Shaping a nanobody against a Halomonas DUF3568 family protein

How can a nanobody grip a surface where oily side chains lie among charged and polar ones? This site on a DUF3568 family protein from Halomonas is built from helices, strands and loops, and a binder has to cover its hydrocarbon without leaving polar groups cut off from water and unpaired. All structures and binding effects described here are computed, and none has been measured.

Target sequence: MRRWLLGFVLTVTLGGCASMAPPAPAEPATGNVPGSVVEVLDESMALLMESGYVIRHADADLGRVEAILGRWPGYRVRLEVQPAERGSRVEMTALRGGYPLPPDLLEPWLMTLRSRLGSGL

Starting nanobody, the first lead: EVQLVESGGGLVQPGGSLTLSCAASGFTFSLFIMAWYRQAPGKKRELVAGILNDGSTAYMDSVKGRFTISRDNAKNSVYLQMNSLRAEDTAVYYCAALNYRGGLLFYWGQGTLVTVSS

Modelled complex:
Amino acid sequence: MRRWLLGFVLTVTLGGCASMAPPAPAEPATGNVPGSVVEVLDESMALLMESGYVIRHADADLGRVEAILGRWPGYRVRLEVQPAERGSRVEMTALRGGYPLPPDLLEPWLMTLRSRLGSGL
Amino acid sequence: EVQLVESGGGLVQPGGSLTLSCAASGFTFSLFIMAWYRQAPGKKRELVAGILNDGSTAYMDSVKGRFTISRDNAKNSVYLQMNSLRAEDTAVYYCAALNYRGGLLFYWGQGTLVTVSS
Repeated sequence: MRRWLLGFVLTVTLGGCASMAPPAPAEPATGNVPGSVVEVLDESMALLMESGYVIRHADADLGRVEAILGRWPGYRVRLEVQPAERGSRVEMTALRGGYPLPPDLLEPWLMTLRSRLGSGL
Repeated sequence: EVQLVESGGGLVQPGGSLTLSCAASGFTFSLFIMAWYRQAPGKKRELVAGILNDGSTAYMDSVKGRFTISRDNAKNSVYLQMNSLRAEDTAVYYCAALNYRGGLLFYWGQGTLVTVSS
């Protein structure tokens, strides 16, 4: 079974179905948006702050933003932004209460970002 | 209490049309993004179409040109017009309401079955 169950000695209860598997790694939501990496990062931070998040880390050279919201159960968002042929490519992950959200729940946030970047015209 | 109630699902032949409706209550409808998701047997749930507060829309590639999402804020309702239906569109369709202000608020309907079959 799992190695940390192995340890010891005792026979025990039946084979360990009670053990907790680690969460699967989060699959990011992805999307292409208009604008340069810097423009996309700036708008992403604005949208996150309007949503009540505190920006904890922003790095324009790496194209990264990390934000948190302390309202229970707690939220953490990460964005990675890279140049693309016609604008930028955004990858987004989020944790809710420490557990990864599936990417299909994050896609509407990317729609909102895309709309704001397009409507700035 | 939040409620999202889907209707309009059913059996339809390939090439046919259906209109899905979702009536919402228990939240300020105009502040939410509205979306339709679907889940086919053995597949992950996927976003079919979304409509923002300002009326901006997005669609998954396979439904562009065939499906149209719309909303009526006065009736607290969102619609999915589905034309040129294909067997691959067979799924349970879910209405969803999303608000990212103050967290990731996500409300979910019970779903309506759409079957496209000859």

1. What does G103Q do in the binder's CDR3, where the glycine only brushes target S51, Y53, L69 and Y75? This design is predicted to bind far worse than the start. The model cannot place it reliably, so its contacts are unknown, but there may be too little room here for a side chain.

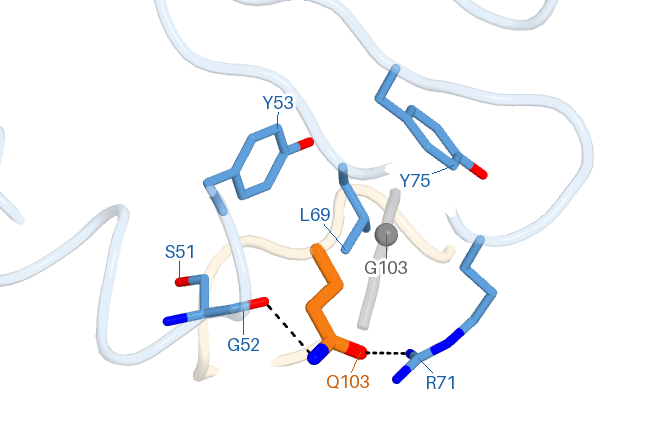
G103Q beside target S51, Y53, L69 and Y75, with the old side chain gray, the new one orange and the target's residues blue. Throughout, dashed lines are the polar contacts of just the one model drawn; the text counts only contacts that most of the models share.

2. How does G103K/F106I fare, changing the same glycine along with binder F106, which rests on target L105? By the model, it is much less likely to bind than the current lead. No dependable complex emerges. Crowding at 103 and loss of the ring at 106 are both plausible causes, and this pair cannot separate them.

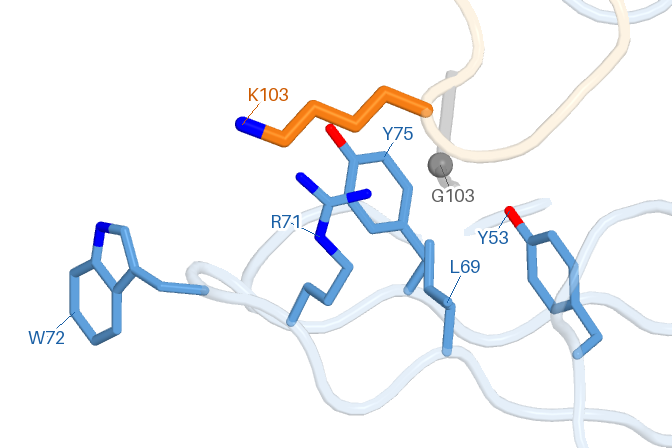
G103K with target Y53, L69, R71, W72 and Y75.

3. What follows from Y100F, given that this CDR3 tyrosine lies against target P108 and W109 and hydrogen-bonds to the backbone of target L105? The modelled interface improves, and this design becomes the current lead. F100 gives up the hydrogen bond but stays against P108 and W109. The ring seems to be the useful part, while the hydroxyl may not repay the cost of leaving water.

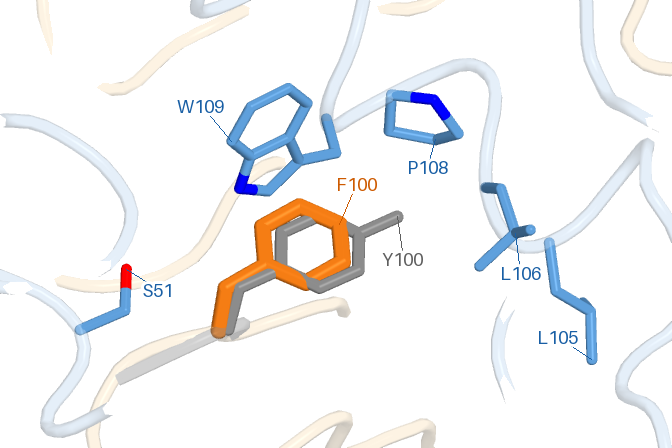
Y100F with target L105, P108 and W109.

4. What happens with F100G, which removes that ring from target P108 and W109? The mutation is expected to hurt badly, and the nanobody no longer has a convincing position on the target. Glycine probably leaves the hydrophobic patch uncovered, and it may also loosen CDR3.

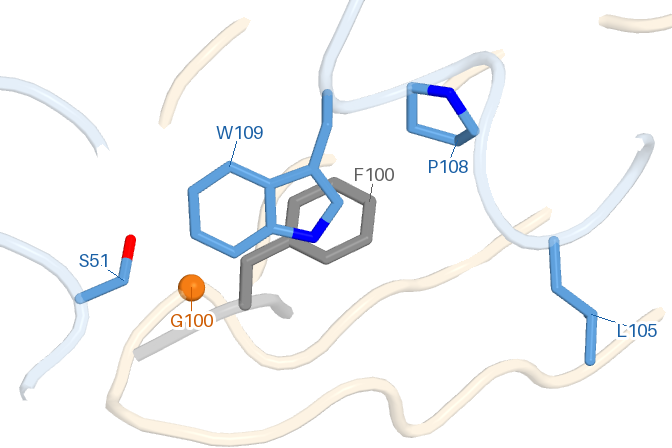
F100G with target S51, L105, P108 and W109.

5. How does CDR1 respond to I33W, at an isoleucine that also contacts target P108? Predicted binding is far worse than for the current lead. With no trustworthy structure to inspect, one can only infer that tryptophan is too bulky for a spot where several binder side chains gather around the same proline.

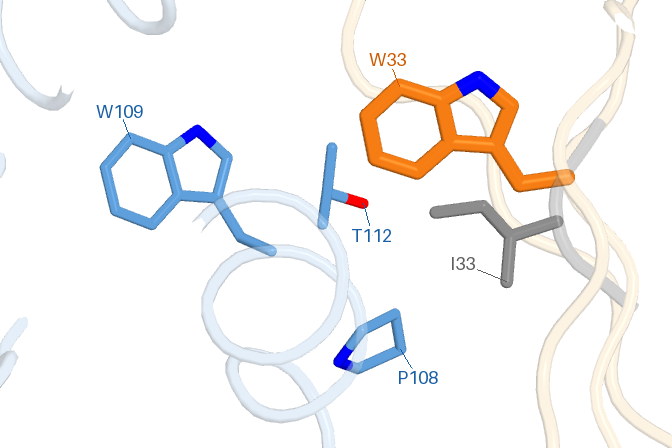
I33W with target P108, W109 and T112.

6. What is the effect of G102D, at a CDR3 glycine whose backbone hydrogen-bonds to target R71 and to the backbone of target S51? The design is less likely to bind, by the model. D102 forms a salt bridge with R71, but the backbone bonds are gone. An ion pair that competes with water may be worth less than the bonds it displaces.

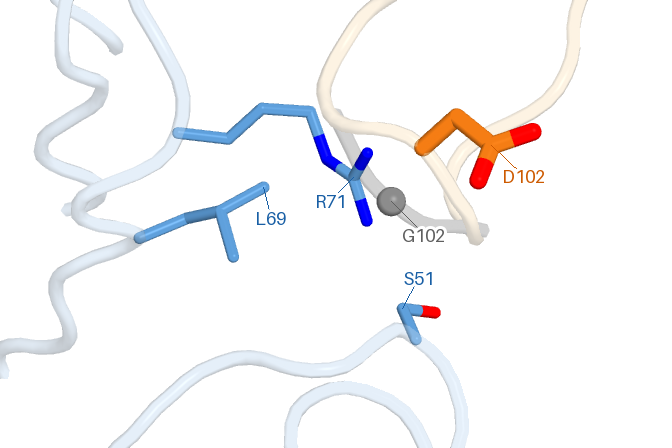
G102D with target S51, L69 and R71.

7. What comes of I33P/R101Y, when binder I33 sits against target P108 and R101 in CDR3 hydrogen-bonds to the backbone of target E50? The modelled interface deteriorates sharply, leaving no reliable binding arrangement. Proline could distort CDR1, and tyrosine could forfeit the arginine's hydrogen bond, so either mutation or both may be responsible.

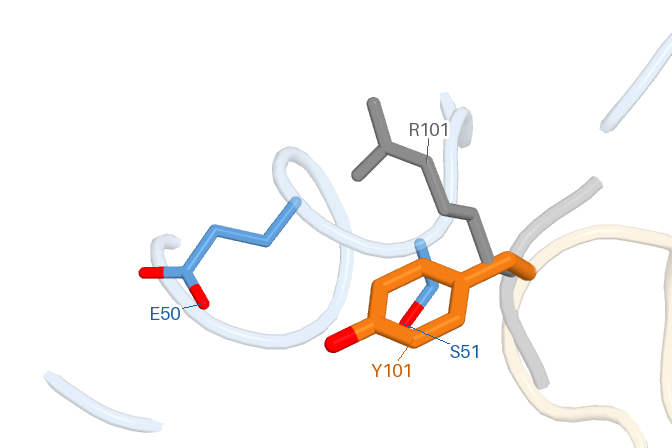
R101Y with target E50 and S51.

8. What does L104F change in CDR3, where the leucine touches target Y75 and L101? This design is predicted to bind better and becomes the current lead, with Y100F retained. F104 keeps those neighbours and also reaches target V77, M92, A94 and L106. The larger ring appears to fill a hydrophobic pocket more completely, enough to outweigh the loss of the hydrogen bond between binder G102 and target R71.

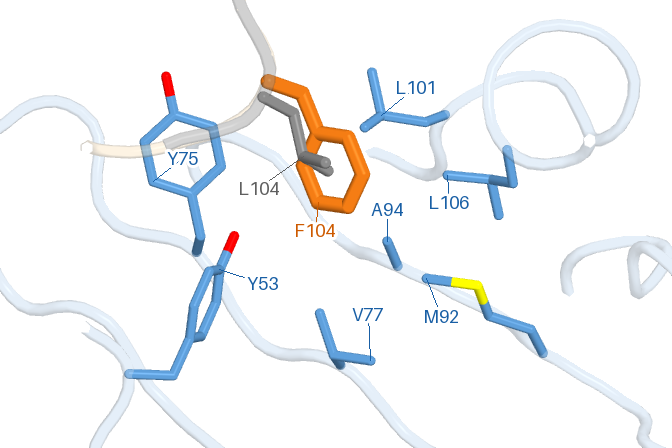
L104F with target Y75, V77, M92, A94, L101 and L106.

9. How does F100M/F104R compare, replacing both the ring on target P108 and W109 and the ring in that pocket? By the model, binding becomes much less likely, and no placement is credible. Burying arginine's charge among nonpolar residues should be costly, and flexible methionine may be a poor substitute for a flat ring, although neither effect is isolated here.

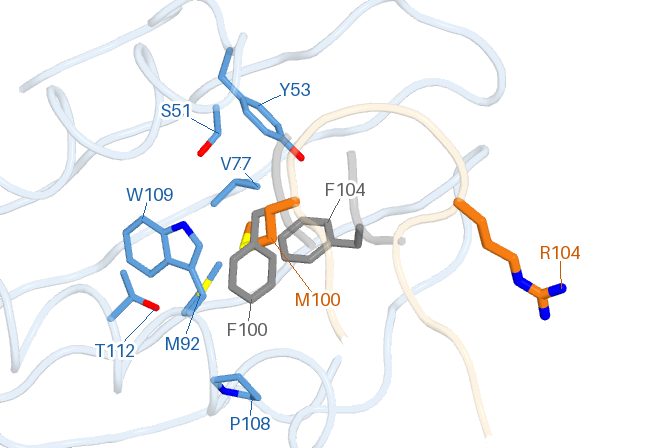
F100M/F104R laid onto the earlier design's pose, with target V77, M92, P108 and W109.

10. What about S56Q/G103Y, where the CDR2 serine hydrogen-bonds to target S115 and the CDR3 glycine grazes target Y53, L69 and Y75? The pair is expected to hurt greatly. The modelled complex is too uncertain to show new contacts. The result fits the idea that binder position 103 has little space, though a disturbed bond to S115 could contribute.

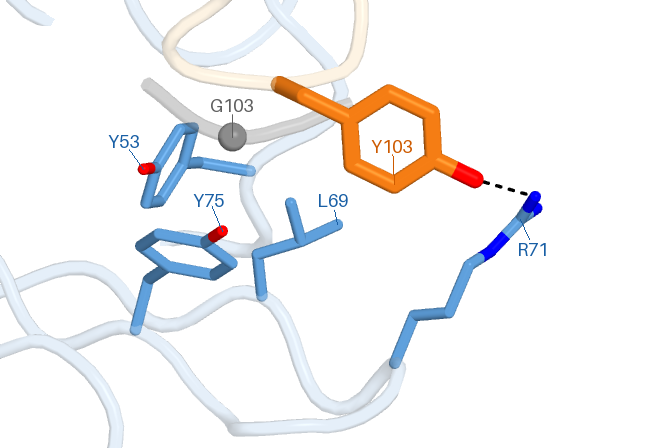
G103Y with target Y53, L69, R71 and Y75.

11. What results from L98V/F100A, which shortens CDR3 side chains that both meet target P108, with F100 also meeting W109? The design is predicted to bind far worse than the current lead. V98 now hardly reaches P108, and A100 only skims target S51. Binder L47 gains contact with target E107, but that apparently cannot offset the thinner packing around the proline, to which both mutations may contribute.

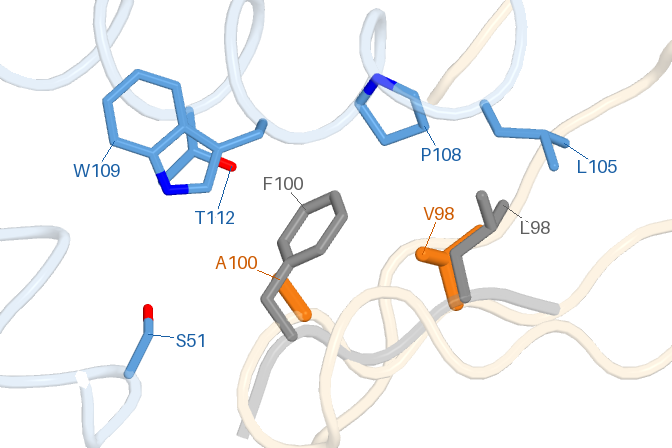
L98V/F100A with target S51, L105, P108 and W109.

12. How does G50N play out in CDR2, at a glycine in faint contact with target M111? The modelled interface deteriorates severely, and the nanobody's position becomes uncertain. An asparagine here may crowd the target helix or neighbouring binder residues, although the glycine's slight contact does not explain the result by itself.

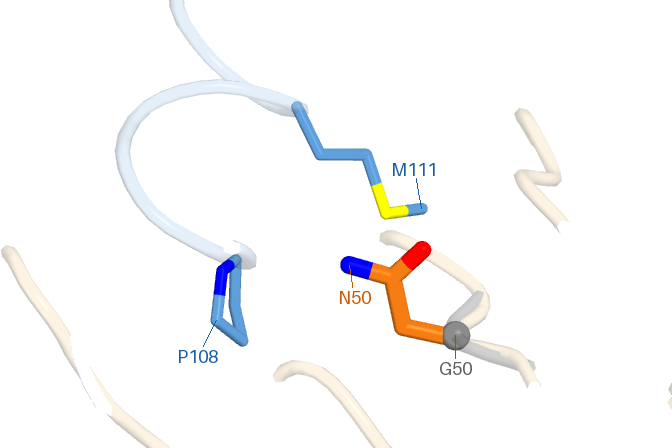
G50N laid onto the earlier design's pose, with target P108 and M111.

13. What does A58Y/L98V do, with the CDR2 alanine lying against target M111 and the CDR3 leucine against target P108? Together the mutations are expected to help, and both join Y100F and L104F in the current lead. Y58 and V98 keep the same partners, and framework residue L47 of the binder gains contact with target E107. Tyrosine may cover the methionine more fully, but the benefit cannot be assigned to either mutation alone.

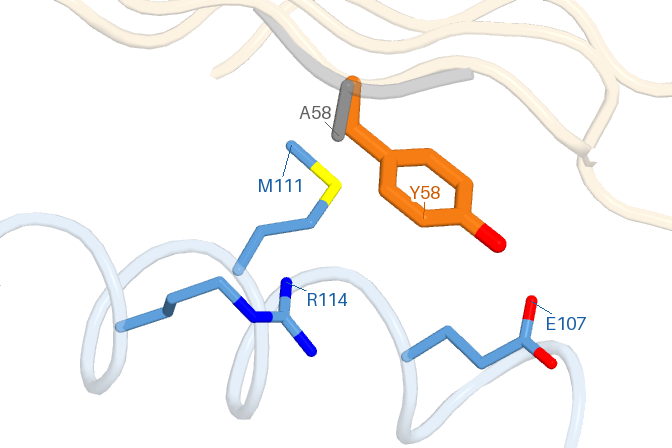
A58Y with target E107, M111 and R114.

14. What happens when F100A is made by itself, trimming the ring on target P108 and W109 to a methyl group? The model makes this design far less likely to bind. The backbone of A100 hydrogen-bonds to target S51, while binder G102 loses its own bond to that residue and binder F106 comes against P108. These adjustments seem unable to replace the ring, which suggests that F100A could also account for the outcome of design 11.

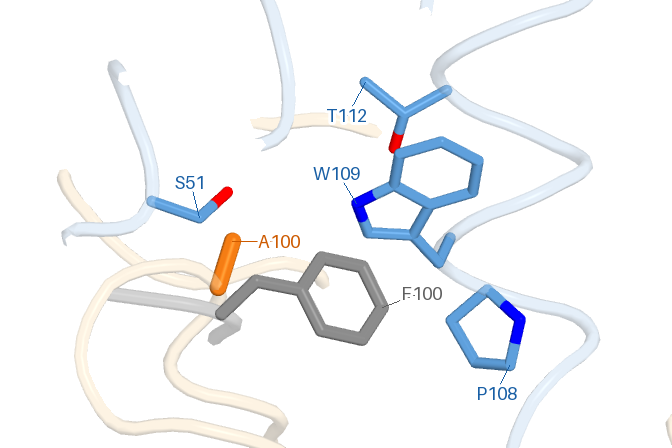
F100A with target S51, P108, W109 and T112.

15. And F100Q, which puts a longer, polar side chain where the phenylalanine meets target P108 and W109? It is predicted to bind much worse than the current lead. Q100 hydrogen-bonds to target T112, and binder F106 again picks up contact with P108. A polar bond nearby is probably little compensation for an aromatic face against proline and tryptophan.

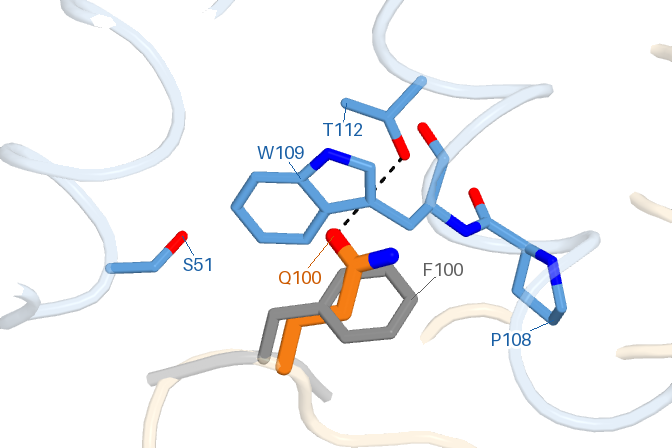
F100Q with target P108, W109 and T112.

16. Where does F104G leave the binder, whose ring at this position contacts target Y75, V77, M92, A94, L101 and L106? The modelled interface deteriorates drastically, with no dependable fit between the proteins. Glycine presumably leaves the pocket empty, in keeping with the predicted preference for phenylalanine over the smaller leucine.

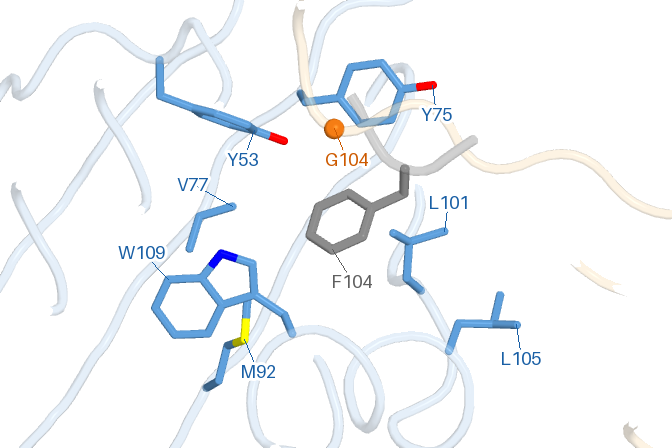
F104G with target Y75, V77, M92 and L101.

17. What does G50D bring to the CDR2 glycine that lightly touches target M111? It is expected to hurt severely, and the model settles on no reliable complex. Burying a charge could add a penalty, but neutral asparagine also fares badly, so lack of room is the simpler inference.

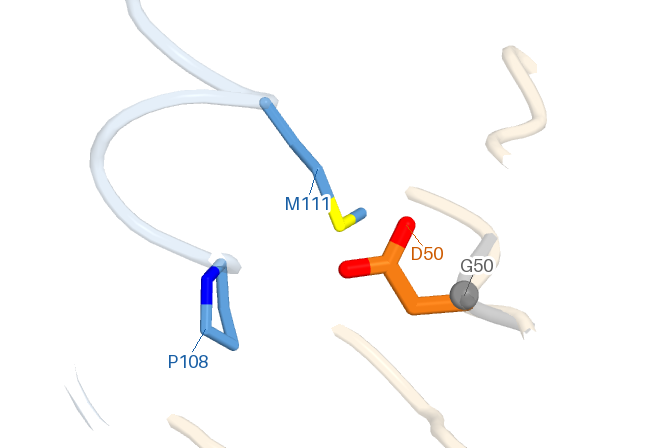
G50D laid onto the earlier design's pose, with target P108 and M111.

18. How does G102D behave in the current lead, where the glycine has its backbone bond to target S51 but none to R71? Predicted binding is essentially unchanged, and the mutation is not carried forward. D102 gives up the S51 bond, lies against R71 and forms a salt bridge with it. The trade may be more even than in design 6 because the glycine now has less to lose.

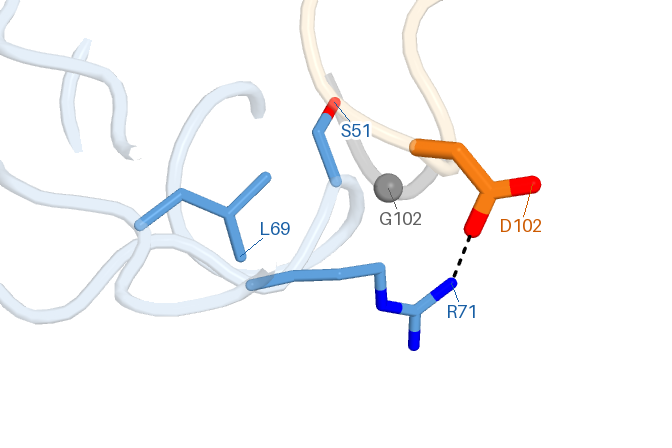
G102D with target S51, L69 and R71.

19. What is the result of F100R, which exchanges the ring on target P108 and W109 for a long, positive side chain? By the model, this design is much less likely to bind. The backbone of R100 hydrogen-bonds to target S51, but its charge sits near target R116. Binder G102 regains its bond to target R71 and binder F106 meets P108, while binder F104 loses touch with target Y75. Charge repulsion probably adds to the cost of losing the ring.

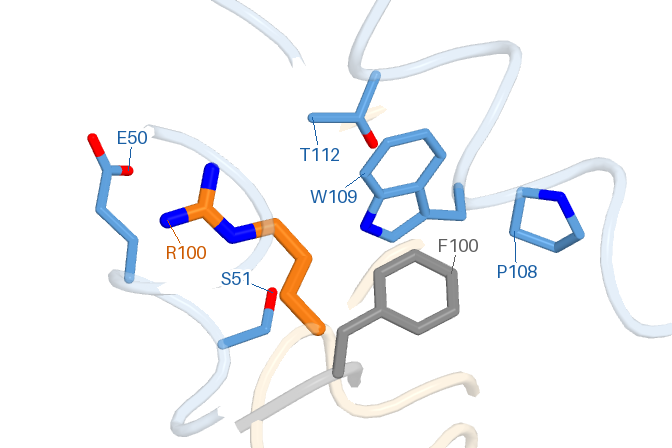
F100R with target S51, P108, W109 and T112.

The best design overall is design 13, which carries A58Y/L98V/Y100F/L104F and is predicted to bind far better than the start, with a confidently modelled interface.

Final sequence: EVQLVESGGGLVQPGGSLTLSCAASGFTFSLFIMAWYRQAPGKKRELVAGILNDGSTYYMDSVKGRFTISRDNAKNSVYLQMNSLRAEDTAVYYCAAVNFRGGFLFYWGQGTLVTVSS

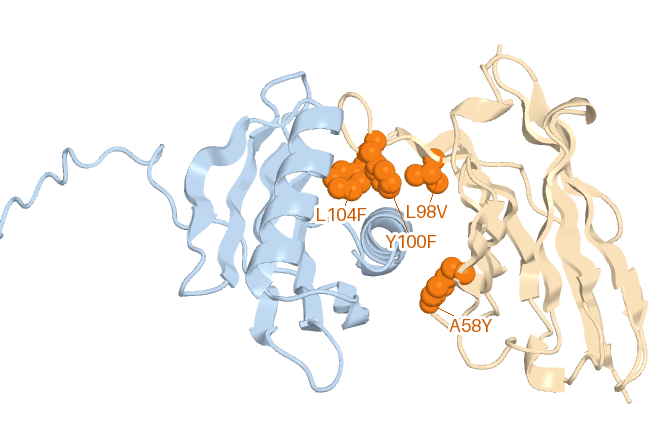
The whole final complex, with the target pale blue, the binder pale orange and the side chains that differ from the start as orange spheres.

What, then, does this target want from a binder? The predictions favor nonpolar aromatic rings in CDR3: F100 against target P108 and W109, and F104 in the pocket lined by target Y75, V77, M92, A94, L101 and L106. Further packing follows the target's helical surface, with binder F106 and W108 on L105, V98 on P108, and L52 and Y58 on M111. Y58 and V98 are favored as a pair.

Polar contacts complete the modelled interface, although their individual worth is untested. Binder Y37 and R45 engage target D104, binder K44 pairs with target E27, and binder D54 and S56 hydrogen-bond to target S115.

The predictions also favor keeping glycine at binder positions 50 and 103 and isoleucine at 33, where space appears limited. They disfavor small, polar or charged replacements for the ring at 100, and stripping the side chain from 104. A salt bridge from position 102 is at best an even trade, so a new polar contact should be weighed against the packing and backbone bonds it displaces.